Mutating a minibinder against bacteriohemerythrin

A phenylalanine among leucines and valines marks the binding site on this target, bacteriohemerythrin from a Bacteroidales bacterium. Every structure and outcome here is a computed prediction, not a laboratory measurement.

Target sequence: MGIVDWNNNFSVAVDSIDNDHKQLISIINQLFNAMTKGEGAKVLSPLVDELYKYTIYHFNREETYFRMTNYPNALQHNQEHAMFIQKVNEFKAKVSSGKLDFSPDMLNFLRDWLLHHITNVDAMYAEHFKKYGIK

Starting binder, 68 residues: SDEEIKELIEQILRSFDKALELMEEYEEAKEEGSPEAEDIQFMIQVYIVIIMAMLIMLPSLIFQKAQQ

Structure prediction before any mutation:
Amino acid sequence: MGIVDWNNNFSVAVDSIDNDHKQLISIINQLFNAMTKGEGAKVLSPLVDELYKYTIYHFNREETYFRMTNYPNALQHNQEHAMFIQKVNEFKAKVSSGKLDFSPDMLNFLRDWLLHHITNVDAMYAEHFKKYGIK
Amino acid sequence: SDEEIKELIEQILRSFDKALELMEEYEEAKEEGSPEAEDIQFMIQVYIVIIMAMLIMLPSLIFQKAQQ
């Protein structure tokens, strides 16, 4: 039982990318399972390490496909990937040290990243982001 | 499909909402010296990981949809 179940609609019809998505969903579900068992931060650090590794694997695969298809915005996407990897690594370091900073900067980054990637989706999502109080 | 992308975005937004709720609860628990503050801190960390994982999946799903 998990928050996100795999289903074929998360498929992009590229087996290696679909396998990356299944691994990311597995990390999500393991965290929920650990939370219900009260197993604490000891479980979190190894799963954040896996998230970091799969973030890199996944973005490298996407960059390969962008090159193979001559995707015109490949360079911009590579820069966005690098910034995201940096944020995951910063979070990983804070989890390992036991000193978490819940600064608005992390949520602002994640919100801006989401908004950037849903530009063709209903403007209703932009209005929804105002609720996060991070302007 | 469009519905599944919207469902993923909605799950991301709900996770943001939950993380913000927990941050407010954390500040209250920390001010009071409550032992619950550590549990709340862990839950915030879990939701941040969940958001990150879902955001990693999103662009490839949107890109695939645009190719249709």

That phenylalanine, target F91, faces the binder's second helix, which includes positions 41 to 67. The first helix includes positions 4 to 26. Each mutant is made from the best binder so far, called the parent, which stays in place until a mutant outperforms it.

1. Problem: Would A53->R with L55->E strengthen the binder's grip? Solution: No, the predicted grip is far weaker. In the parent, A53 rests against target L24 and I28, and L55 against target F84, L110, W113 and L114. The mutant cannot be placed reliably, probably because burying charges in these oily surroundings is costly.

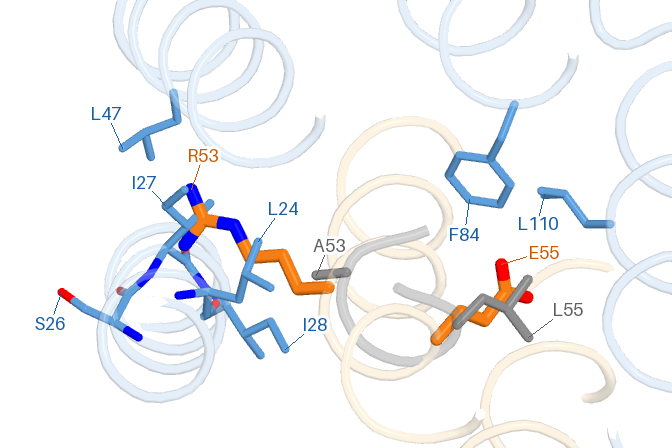
A53->R and L55->E on the parent's pose, with old side chains gray, new ones orange, and target residues including L24, I28, F84 and L110 blue. Dashes in these pictures mark polar contacts in a single prediction; the description keeps to bonds found in a majority of the models.

2. Problem: Would I regret ordering E10->D with V49->I? Solution: Not really; predicted binding is about the same. Binder I49 keeps valine's contacts with target L31 and F91 and adds V48, without evident benefit. Binder position 10 gives up only a glancing touch on target Y125.

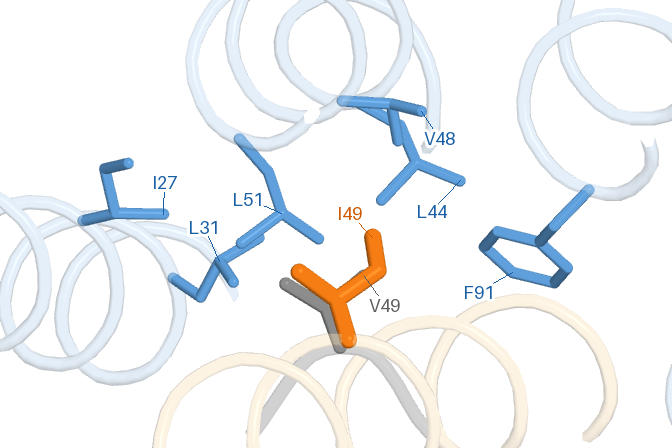
V49->I beside target L31, V48 and F91.

3. Problem: Could you tell me whether Q41->K with L55->M makes a weaker binder? Solution: Yes, it is predicted to be weaker. Binder K41 adds target F102 to its contact with L100, while M55 meets the same target residues as leucine did. The contacts do not explain the decline, though flexible methionine may fit less snugly.

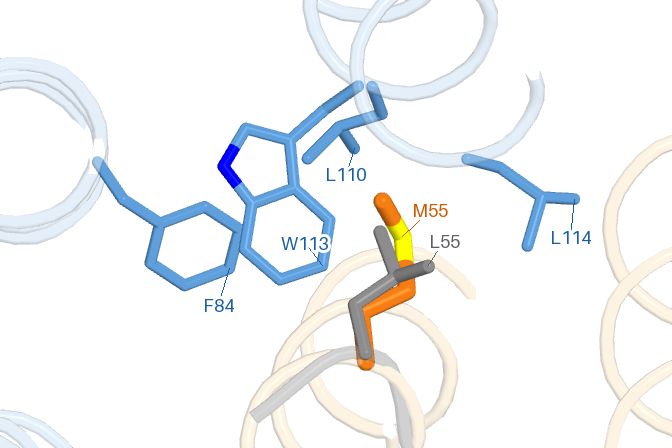
L55->M among target F84, L110, W113 and L114.

4. Problem: What is the binding consequence of I12->H with L58->N? Solution: Greatly reduced predicted binding. Binder H12 still meets target L114. Position 58 trades light contact with target L114 and I118 for a hydrogen bond to Y125, and the pose shifts. Polar side chains probably suit this greasy patch poorly.

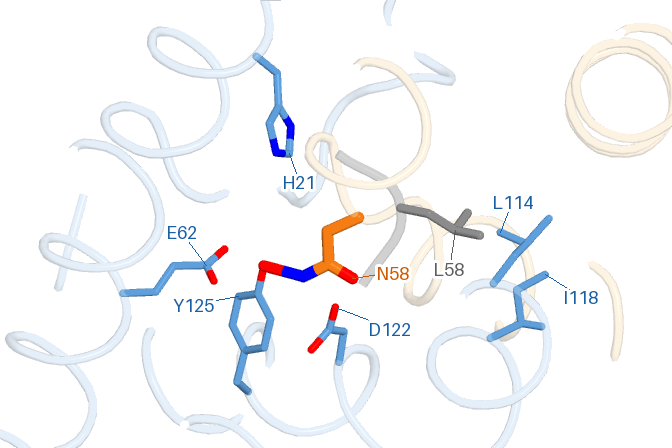
L58->N near target L114, I118 and Y125.

5. Problem: Is L13->V with V49->Y expected to enhance or reduce affinity? Solution: It is expected to reduce it. Shortening binder L13 loses target Y125, H128 and F129. Binder Y49 keeps target F91 and trades L31 for V48 and L51, while its binder neighbours Q45, M52 and A53 lose contacts. Crowding by the ring or the lost leucine packing could be responsible.

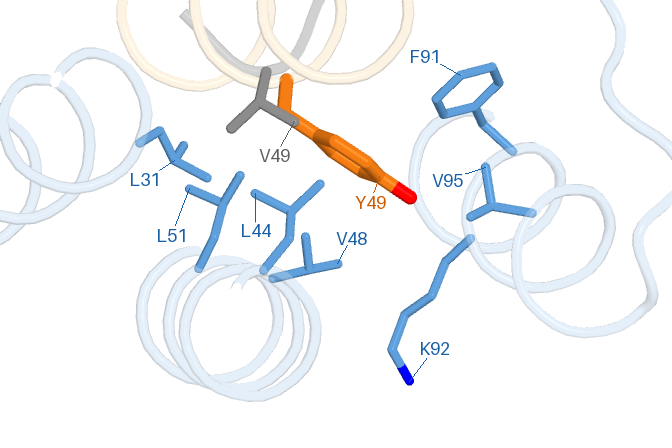
V49->Y beside target L31, V48, L51 and F91.

6. Problem: Would I56->V with Q64->E tighten the hold on the target? Solution: No, modelled binding stays roughly where it was. Binder V56 retains target L24, T55, H58, F59 and F84, including the backbone hydrogen bond to H58, and binder E64 still touches target V12. The pocket seems to tolerate a slightly smaller hydrophobic residue.

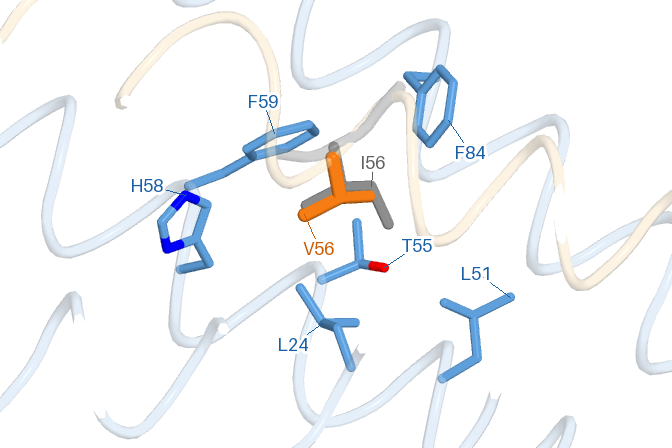
I56->V among target L24, T55, H58, F59 and F84.

7. Problem: Is D17->M with I56->K an order I'd regret? Solution: Probably; predicted binding gets much worse. No dependable bound structure emerges. The parent's D17 only grazes target H128 and Y132, so the likelier cause is lysine's charge entering the pocket lined by target L24, F59 and F84.

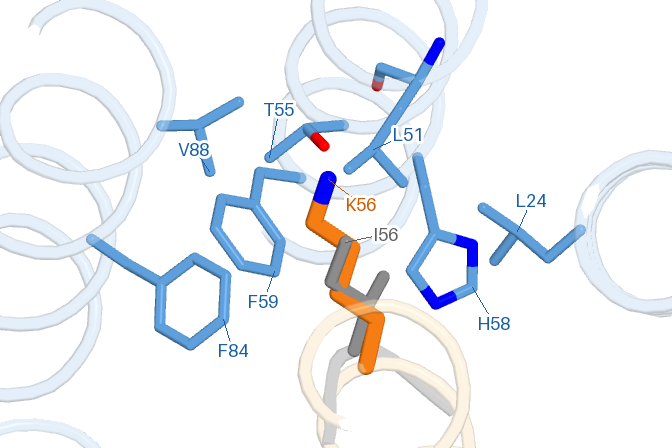
I56->K on the parent's pose, near target L24, H58, F59 and F84.

8. Problem: I was wondering, does I9->L with M52->H weaken the binder? Solution: Yes, it is predicted to be far weaker. Binder L9 keeps target Y125 but loses I118 and V121. Binder H52 loses target F91 while staying among L51, F84, V88, M106 and L110, hydrophobic neighbours that probably leave its polar ring short of hydrogen bonds.

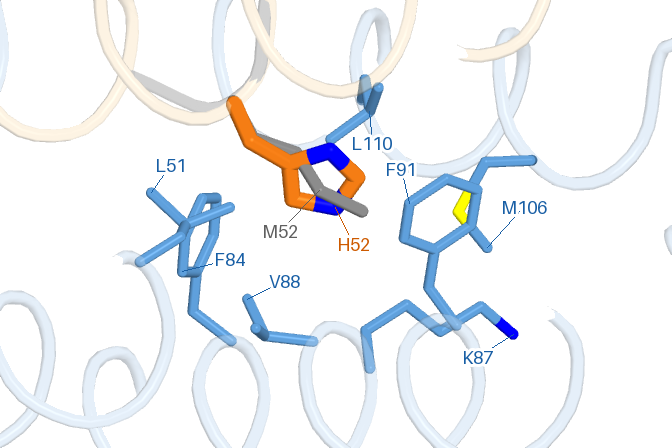
M52->H among target L51, F84, V88 and F91.

9. Problem: How would you summarise the effect of V49->L with P59->D? Solution: Enhanced predicted binding, and this mutant becomes the parent. Binder L49 reaches target L44 and V48 as well as L31 and F91. Binder D59 hydrogen-bonds to target H58 and H117, where proline only leaned on H117, although the like charge of target E62 is close. Fuller packing, the new bonds and removing a proline from a helix could all contribute.

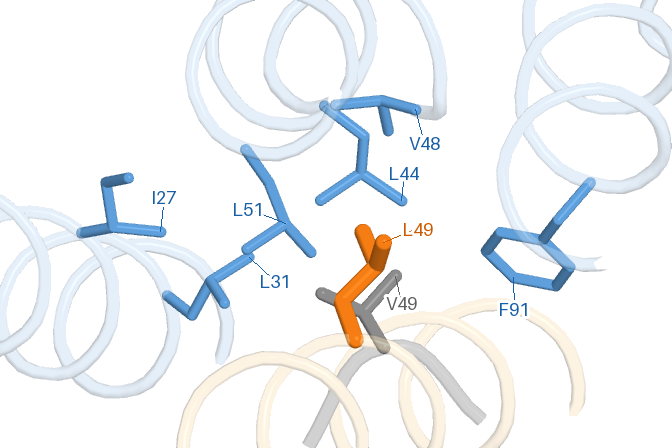
V49->L beside target L31, L44, V48 and F91.

10. Problem: Should L13->D with L55->Y raise or lower affinity? Solution: It is expected to lower it. Binder D13 forms a salt bridge with target R111, where leucine only brushed L114. Binder Y55 hydrogen-bonds to target H117 but leaves L110 and W113. The new polar contacts apparently fail to repay the lost packing.

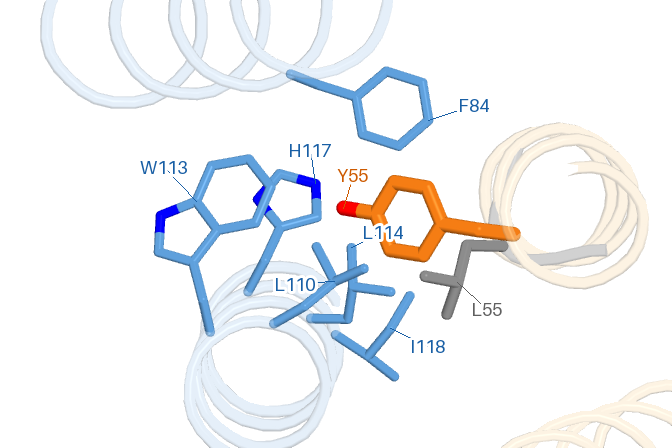
L55->Y near target L110, W113 and H117.

11. Problem: Would Q41->I with F63->R give a firmer grip? Solution: No, computed binding hardly moves. Binder I41 adds target L100 and D101 to F102. Binder R63 leaves target Y65, gaining a salt bridge with E62 and a hydrogen bond to Y71. Contacts lost elsewhere may offset these gains.

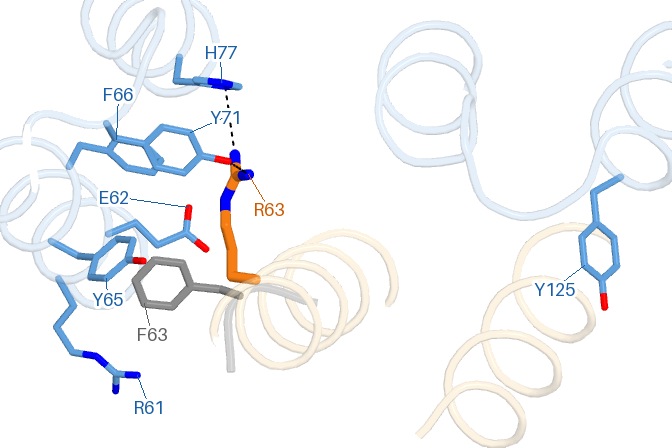
F63->R near target E62, Y65, F66 and Y71.

12. Problem: Would I be sorry to have ordered F16->L with A66->I? Solution: Not really; predicted binding is essentially unchanged. Binder L16 keeps target R111 but loses L107 and L110, and binder I66 leaves target Y125. The aromatic ring at position 16 appears dispensable.

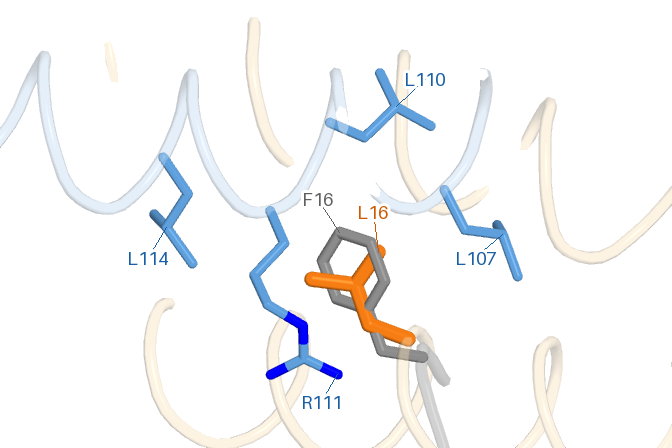
F16->L beside target L107, L110 and R111.

13. Problem: Might E4->D with I44->L make this a weaker binder? Solution: Not weaker, just about equivalent in the prediction. The shorter binder D4 loses a hydrogen bond to target S16, which seems to matter little. Binder L44 lies against target F102 as isoleucine did.

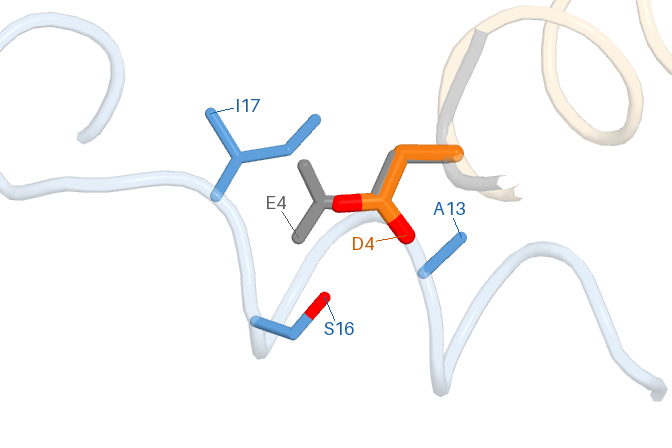
E4->D near target A13, S16 and I17.

14. Problem: What, in brief, does M43->F with M52->D do to binding? Solution: Predicted binding is sharply reduced. The parent's M43 touches target M35, and its M52 nestles among target L51, F84, V88, F91, M106 and L110. The mutant has no trustworthy placement. Aspartate in that hydrophobic pocket is the likelier cause, though neither mutation is tested alone.

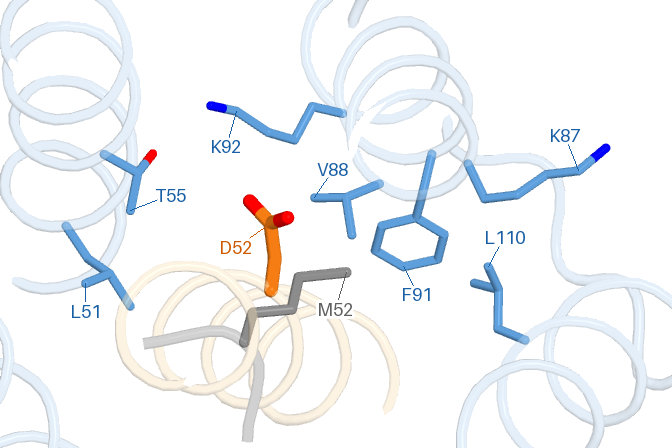
M52->D on the parent's pose, near target L51, V88, F91 and L110.

15. Problem: Is Q45->A with A53->L likely to be affinity-enhancing or affinity-reducing? Solution: It is expected to be enhancing, and both mutations pass into the new parent. Binder L53 extends alanine's contact with target I28 to I27 and L51. Binder A45 releases target L44 and F91 but keeps L100 and F102. Leucine may fill spare room while alanine removes a polar group from oily surroundings.

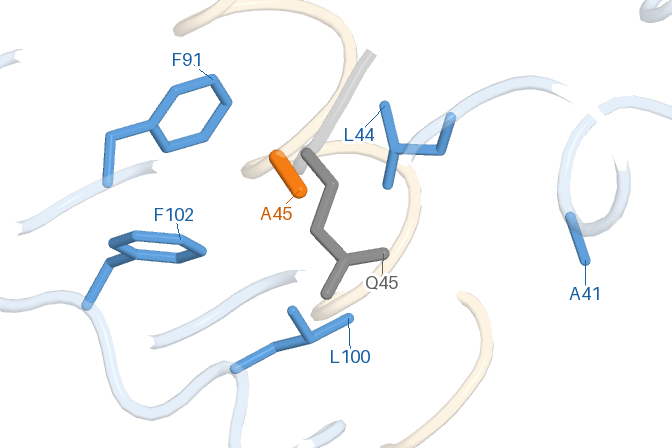
Q45->A near target L44, F91, L100 and F102.

16. Problem: Would Y47->V with I62->V strengthen the grip? Solution: No, the predicted grip stays much the same. Binder position 47 loses target W6, and position 62 loses target I118 and D122. These contacts may be minor, or balanced by new ones from binder V46, I50 and M57.

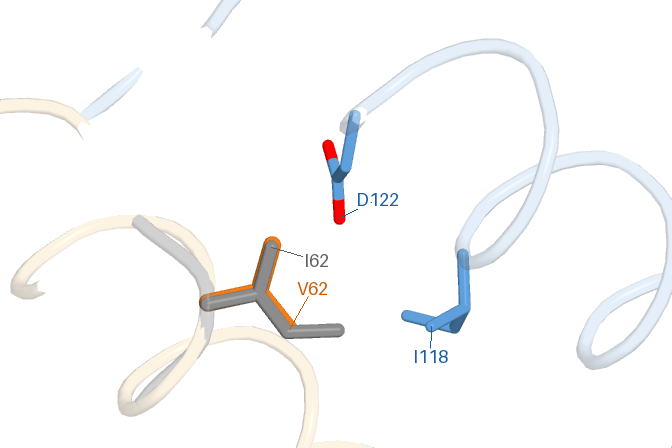
I62->V near target I118 and D122.

17. Problem: Binding-wise, would I regret L13->M with D59->E? Solution: Not really; modelled binding is similar. Binder position 13 only skims target L114 either way. Binder E59 keeps the hydrogen bond to target H58 and adds one to H117, absent in this parent, but remains near the negative E62. Either acid seems to serve.

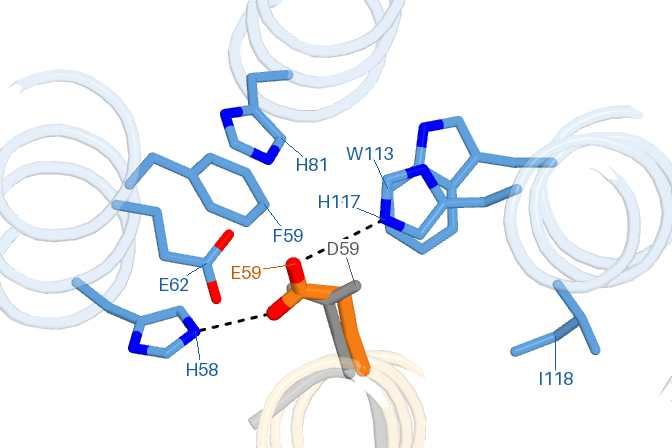
D59->E near target H58, E62 and H117.

18. Problem: Can you say whether F16->L with L20->E weakens the binder? Solution: It is predicted to be stronger, in fact, and both mutations are kept. Binder L16 loses target L110 but holds L107 and R111. Binder E20 retains leucine's contact with target L107 and adds a salt bridge to R111, which binder D17 now pairs with too. Since F16->L appears in the neutral mutant 12, charge pairing is the likelier explanation, though that comparison involves a different parent and partner mutation.

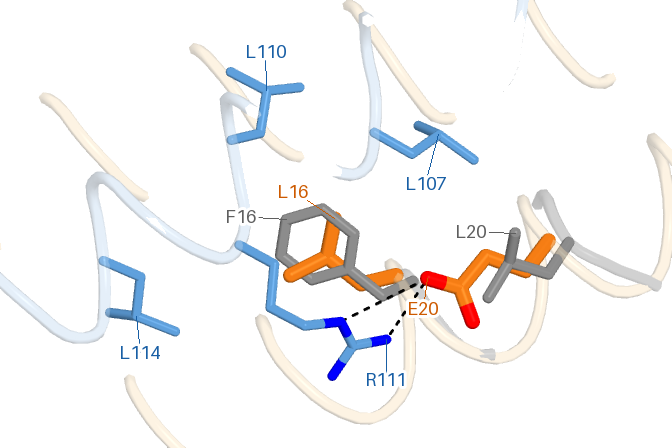
F16->L and L20->E beside target L107, L110, R111 and L114.

Mutant 18 is the best design overall, with far better predicted binding than the start and a confidently modelled interface. It carries F16->L, L20->E, Q45->A, V49->L, A53->L and P59->D.

Final binder: SDEEIKELIEQILRSLDKAEELMEEYEEAKEEGSPEAEDIQFMIAVYILIIMLMLIMLDSLIFQKAQQ

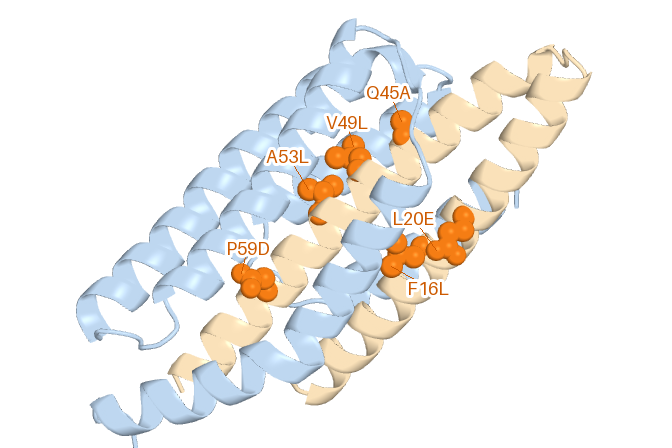
The final complex, with the target pale blue, the binder pale orange, and side chains that differ from the start as orange spheres.

What does this target want from a binder? The predictions favor a hydrophobic face on the second helix, with L49, M52, L53, L55 and I56 filling the site around target L51, F84, F91 and L110. Valine is tolerated at binder position 56, whereas every mutant replacing L55 fares worse. Alanine at 45 does well together with leucine at 53.

Acidic side chains are favored where they have partners: binder position 59 beside target H58 and H117, and positions 17 and 20 beside target R111. Binder positions 4, 47, 62 and 63 appear more forgiving. The predictions argue against charged or polar residues at binder positions 52, 53, 55 and 56, tyrosine at 49 or 55, and making both 12 and 58 polar. Because the mutations come in pairs, each single-position preference remains an inference.